# Side-chain requirements of a minibinder against a thioesterase domain-containing protein

An exposed stretch of β-strands poses a mixed chemical problem. At this site on a thioesterase domain-containing protein, backbone groups and small hydrophobic side chains lie among several arginines. A binder has to cover the nonpolar surface while compensating any polar group that it shields from water.

Target sequence: MSQGHPILAGDHTSRWMGITVDRAEYGHAQIRMTLREEMLNGFGIAHGGMVFAFADTCFALACNDPAGDGSTITVASGVDINFIASAHRGQELTAVGTVRAQAGRSGVYDIQVTAEGRLVAEFRGRSRTIPNPALRAATPAERPDEVPAGAPAEQPVLQPAQPSAPQPEEV

Starting minibinder, 76 residues: GKVYIYEIEAKADEPSEEADEAKDELDQMILKQLEKGKVKNKEDLKALVEKYSKEVEEKAKFVKGLKFELVKLIEN

This is the structural model for those sequences.
Amino acid sequence: MSQGHPILAGDHTSRWMGITVDRAEYGHAQIRMTLREEMLNGFGIAHGGMVFAFADTCFALACNDPAGDGSTITVASGVDINFIASAHRGQELTAVGTVRAQAGRSGVYDIQVTAEGRLVAEFRGRSRTIPNPALRAATPAERPDEVPAGAPAEQPVLQPAQPSAPQPEEV
Amino acid sequence: GKVYIYEIEAKADEPSEEADEAKDELDQMILKQLEKGKVKNKEDLKALVEKYSKEVEEKAKFVKGLKFELVKLIEN
């Protein structure tokens, strides 16, 4: 499986982490990364935030269909993570994500992170599929599930080029 | 644990944002029970769909003709 999943194209964080993709299918993803010195906390073990970001990338890959037409995106609506064991500099981490349930705009996914076979973390993600913000200015009538109230009522006179800290769908 | 992929169709006299929101609420109510381990098999899921469909239909009775139907259920 190539690293050609569309959501990775602009994902500077995943590129910085050096993530390689073994599998990216709707409902099932597997990725790897090698833990670098920059990813350690002050105790010299994997920073929990780095483990979280790694698992979160796996989650995003699993819940966004690589064959999708781009009309929607699927984002996290809530996450639980349990940190089980430490991981150390130079170890290769693997994350495996699988769907547990999916209906409508909502899903539930489990991601397990291992360091060379040893369980490091368990991650439960709740997903929500929303209209792709880049397509709100397009033809709303052509997307039944995404045409309703979102596009017409959510297209104010925007201020392009401003640093729009809050994107409406993410706040 | 088992995996559930299902689809519920909302039927209403006319398409509306309110019907879509009601369906979204129904989906989330059911998924929350799945997270809590309240679904052991297809029959449990179907029972939740029936129960919560009636609750959401009553709550959103201002949406004319609103009915929900389970149209796809995959259990792995």

All structures and changes in binding described here were predicted, and none was measured. Each design carried one edit and was compared with the baseline, the best design up to that point. At the start, the binder's first strand paired with target R100 and Q102, while its first helix lay across target A101, A103 and V108 and formed salt bridges with R105, R126 and R128.

## 1. Y4D

Y4D, in the binder's first strand, was predicted to weaken binding greatly and was discarded. Y4 had formed backbone hydrogen bonds with target R100 and Q102, whereas the aspartate design could not be placed reliably. Aspartate has a low strand propensity and may have disturbed the pairing, although backbone contacts alone do not explain a side-chain preference.

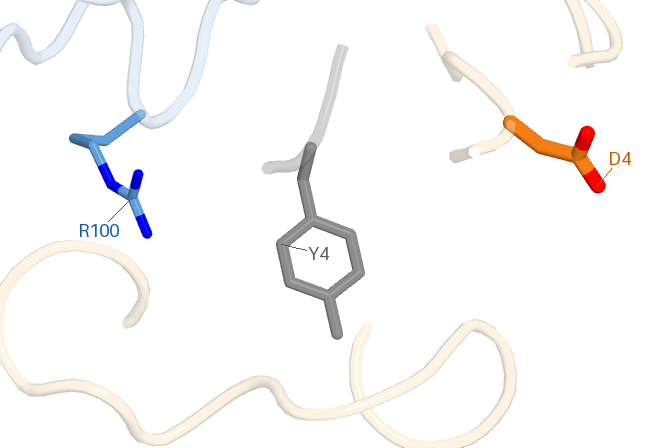
Y4D overlaid on the baseline pose near target R100, with the old side chain gray, the new one orange and target residues blue. In every panel, a dashed line is a polar contact in that particular model; a bond that most other predictions lack is treated as absent in the text.

## 2. V3T

The neighbouring edit, V3T, was predicted to strengthen binding and became part of the baseline. Binder V3 had rested against target V99. Threonine kept that contact, hydrogen-bonded to the V99 backbone and also packed against target R100. It probably helped by adding a hydroxyl while preserving the β-branched shape that suits a strand.

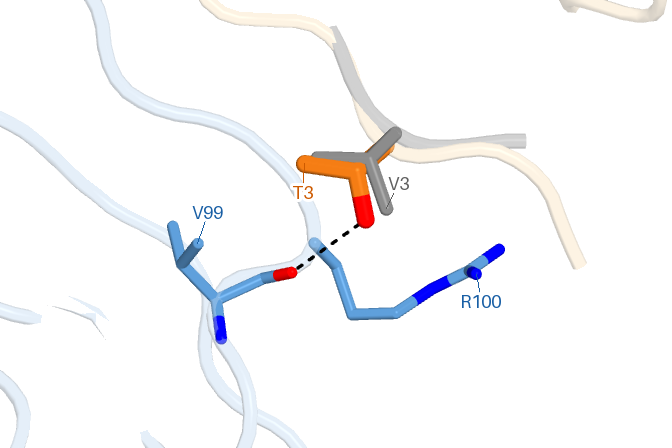
V3T beside target V99 and R100.

## 3. T3E

At the same position, T3E was predicted to be strongly deleterious, so threonine stayed. Its hydrogen bond and packing at target V99 and R100 gave way to an uncertain binding arrangement. A long, flexible acid seemed a poor substitute for a compact, branched residue, even beside an arginine.

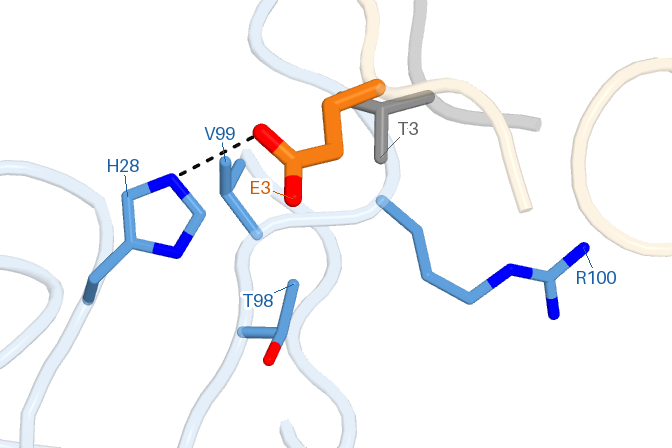
T3E with target H28, T98, V99 and R100.

## 4. D27W

In the first helix, D27W was predicted to weaken binding severely and was dropped. Binder D27 had packed against target A103, and no dependable complex emerged with tryptophan. The indole may have been too large, or a useful property of the aspartate may have been lost.

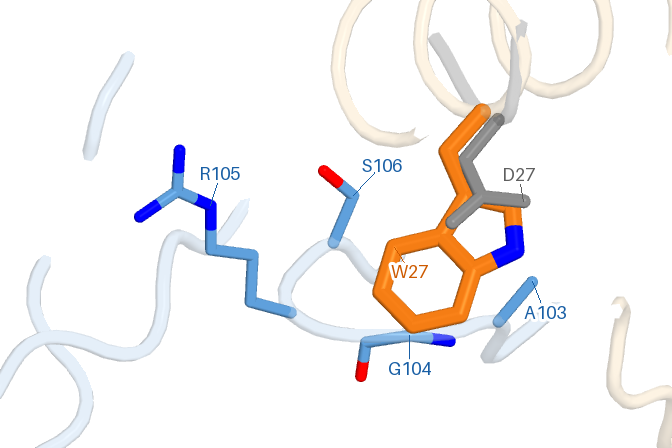
D27W overlaid on the baseline pose near target A103, G104, R105 and S106.

## 5. T3D

T3D, back in the first strand, was predicted to be highly deleterious and was rejected. Threonine had engaged target V99 and R100, but the aspartate design had no well-defined placement. Since both acids fared badly, length alone was an unlikely cause. Desolvating a charge or losing β-branching could account for both.

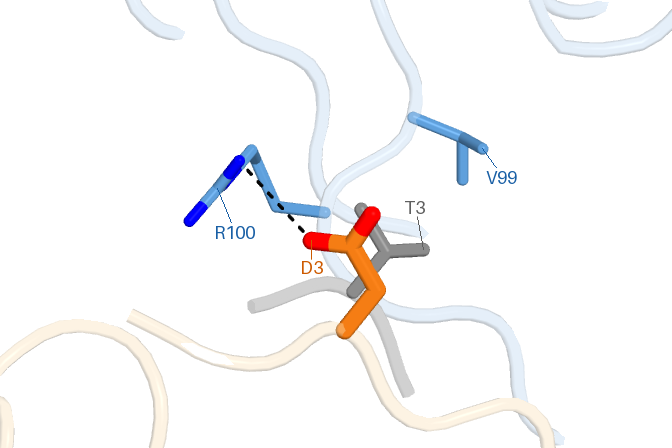
T3D beside target V99 and R100.

## 6. E7Y

The strand edit E7Y was predicted to weaken binding sharply, leaving the baseline unchanged. Binder E7 had made no persistent contact with the target, yet with tyrosine the binder's position became uncertain. The contacts did not explain this sensitivity.

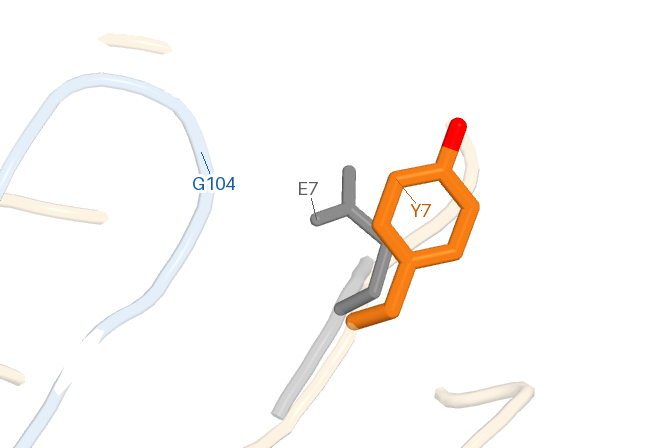
E7Y overlaid on the baseline pose near target G104.

## 7. Y4Q

A strongly deleterious effect was predicted for Y4Q, and tyrosine was retained. The strand pairing with target R100 and Q102 could no longer be modelled with confidence. Because glutamine is uncharged, charge could not explain both results at this position. More plausibly, the aromatic ring supported the strand in its pairing conformation.

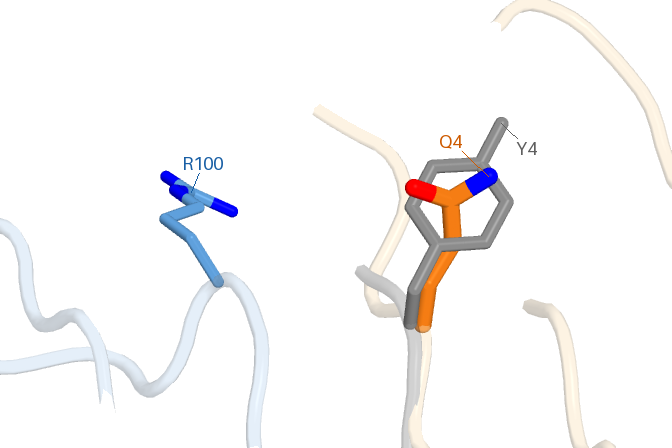
Y4Q beside target R100.

## 8. E7A

E7A was predicted to weaken binding, though less than E7Y, and was not kept. Neither glutamate nor alanine touched the target consistently from this strand position. Both replacements removed a negative charge, so longer-range attraction to the arginine-rich site may have mattered, but no direct contact established this.

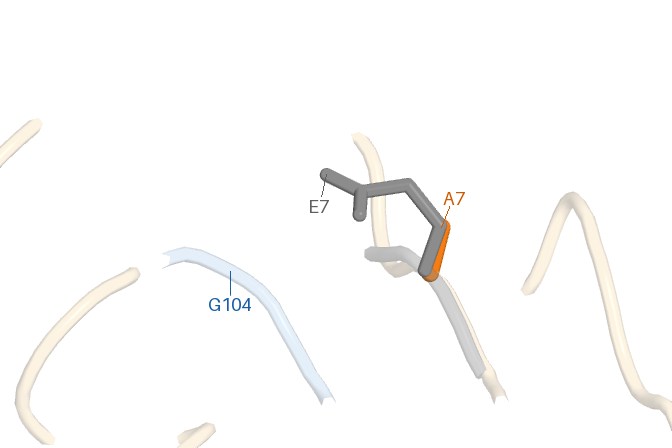
E7A near target G104.

## 9. L34V

The helix edit L34V was predicted to be beneficial and was carried forward. Leucine had packed against target A101, while valine met both R100 and A101. Elsewhere, binder E35 came close to the like-charged target D80. The shorter side chain may have let the helix settle in a way that outweighed this repulsion.

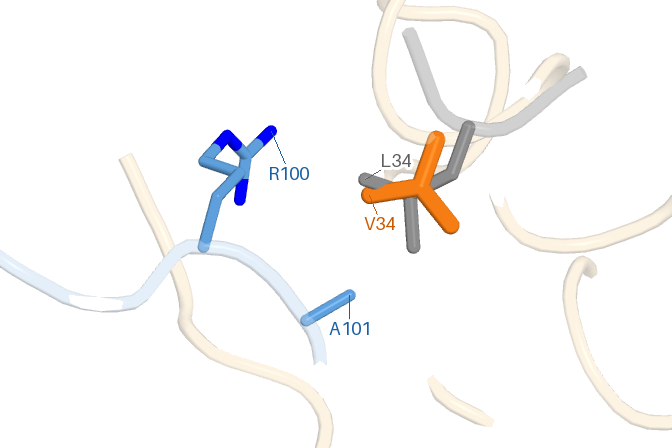
L34V beside target R100 and A101.

## 10. Q28L

Q28L, also in the first helix, was predicted to be deleterious and was set aside. Glutamine had brushed target S106 and R128, whereas leucine only grazed S106. A hydrophobic side chain presumably found too little to bury itself against in these polar surroundings.

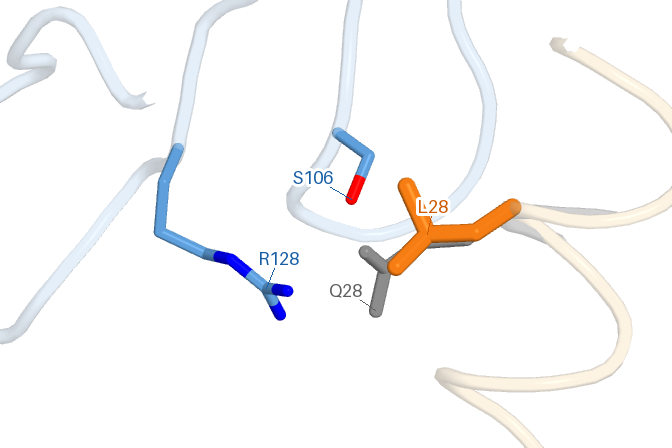
Q28L with target S106 and R128.

## 11. Q28K

The prediction for Q28K was neutral, and the baseline kept glutamine. Its light contacts with target S106 and R128 were exchanged for a positive charge near R128, with no evident net cost. Taken with the leucine result, this suggested that polarity mattered more here than a particular contact.

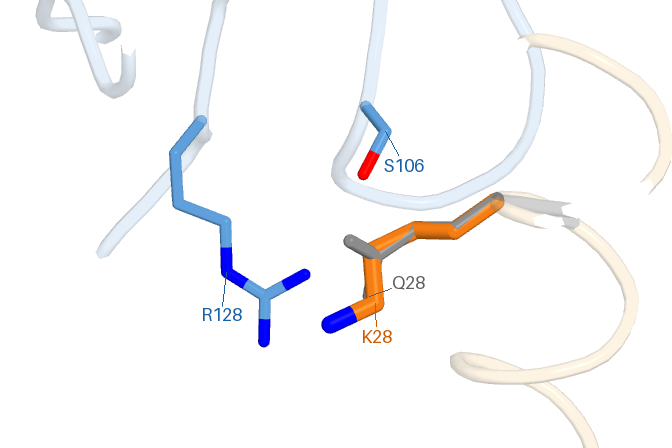
Q28K near target S106 and R128, with the baseline binder overlaid on the new pose.

## 12. Y6W

Enlarging an aromatic residue of the first strand through Y6W was predicted to strengthen binding, and this design became the baseline. Like tyrosine, tryptophan paired its backbone with target Q102 and packed against A103. The differences lay in the helix, where binder L31 gained contact with target G107 and binder E35 lost contact with target V108. The larger ring may have adjusted how the binder sat, although its own contacts did not explain the gain.

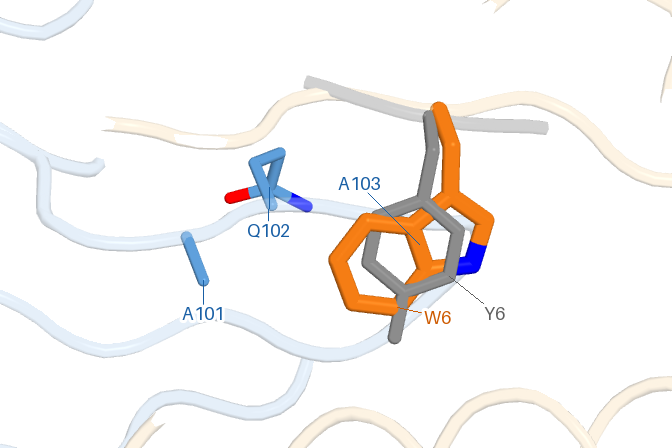
Y6W with target A101, Q102 and A103.

## 13. E35F

E35F, in the first helix, was predicted to weaken binding greatly and was discarded. Glutamate had formed a salt bridge with target R126 and a backbone hydrogen bond to R124, packing against both. Phenylalanine packed against target V108 and R124 but made neither polar interaction. Hydrophobic contact and relief from the nearby target D80 apparently could not repay that loss.

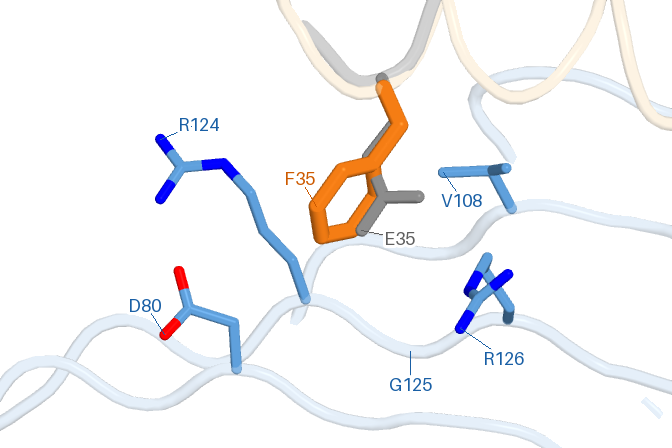
E35F among target D80, V108, R124, G125 and R126, with the baseline binder overlaid on the new pose.

## 14. E25K

The charge reversal E25K was predicted to be neutral and was not adopted. Neither residue made lasting contact with the target from this helix position. Its tolerance suggested that the location of the binder's acids mattered more than their total charge.

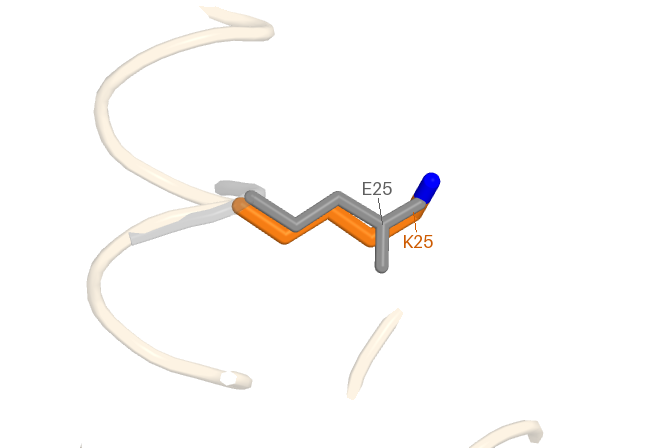
E25K, with no target residue near enough to be drawn.

## 15. D27A

Shortening a helix side chain through D27A was predicted to be strongly deleterious, so aspartate remained. Packing against target A103 dwindled to a glancing contact. Binder L31 also lost contact with target G107 and V108, and binder E35 lost its backbone hydrogen bond to target R124, although binder Q28 gained a hydrogen bond to target S106. With both larger and smaller replacements disfavoured, aspartate's size, its charge or both probably helped to seat the helix.

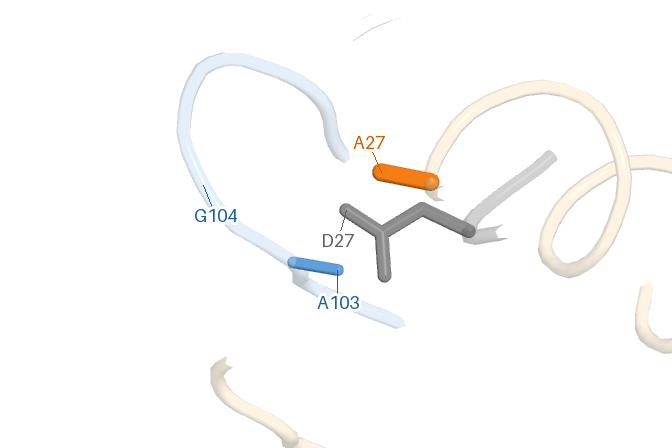
D27A beside target A103 and G104.

## The final design and the preferences of the site

Design 12, combining V3T, L34V and Y6W, was the best overall. It had a confidently modelled interface and was predicted to bind far more strongly than the start.

Final sequence: GKTYIWEIEAKADEPSEEADEAKDELDQMILKQVEKGKVKNKEDLKALVEKYSKEVEEKAKFVKGLKFELVKLIEN

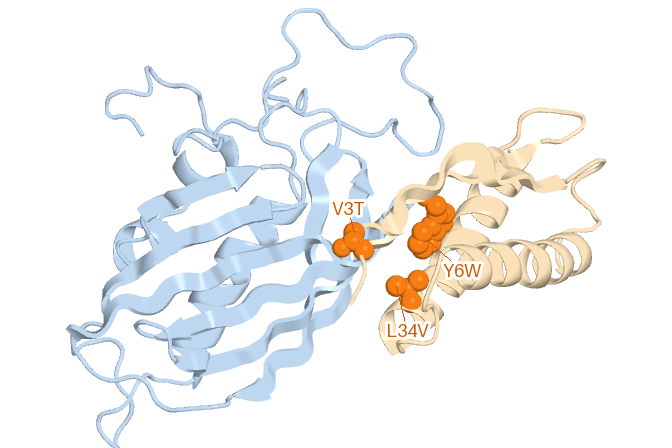
The final complex, with the target pale blue, the binder pale orange and side chains that differ from the start as orange spheres.

The predictions favoured a binder strand paired with target R100 and Q102 through the backbone of positions 4 and 6. Among the residues tried, this strand did best with a small, branched hydrogen-bonding side chain at position 3 (threonine), aromatics at 4 (tyrosine) and 6 (tryptophan), and glutamate at 7.

On the helix, they favoured a compact valine at 34 against target A101, aspartate at 27 against A103, a polar residue at 28 and glutamate at 35 to pair with R126. Binder L31 covered target A101 and S106 to V108, while binder D20, E21 and D24 formed salt bridges with target R105, and D24 also with R128. These four positions were never edited, so their importance was inferred from the structure alone.

The predictions argued against acids at binder position 3, aspartate or glutamine at 4, leucine at 28, and exchanging the acids at 7, 27 or 35 for the nonpolar or aromatic residues tried there.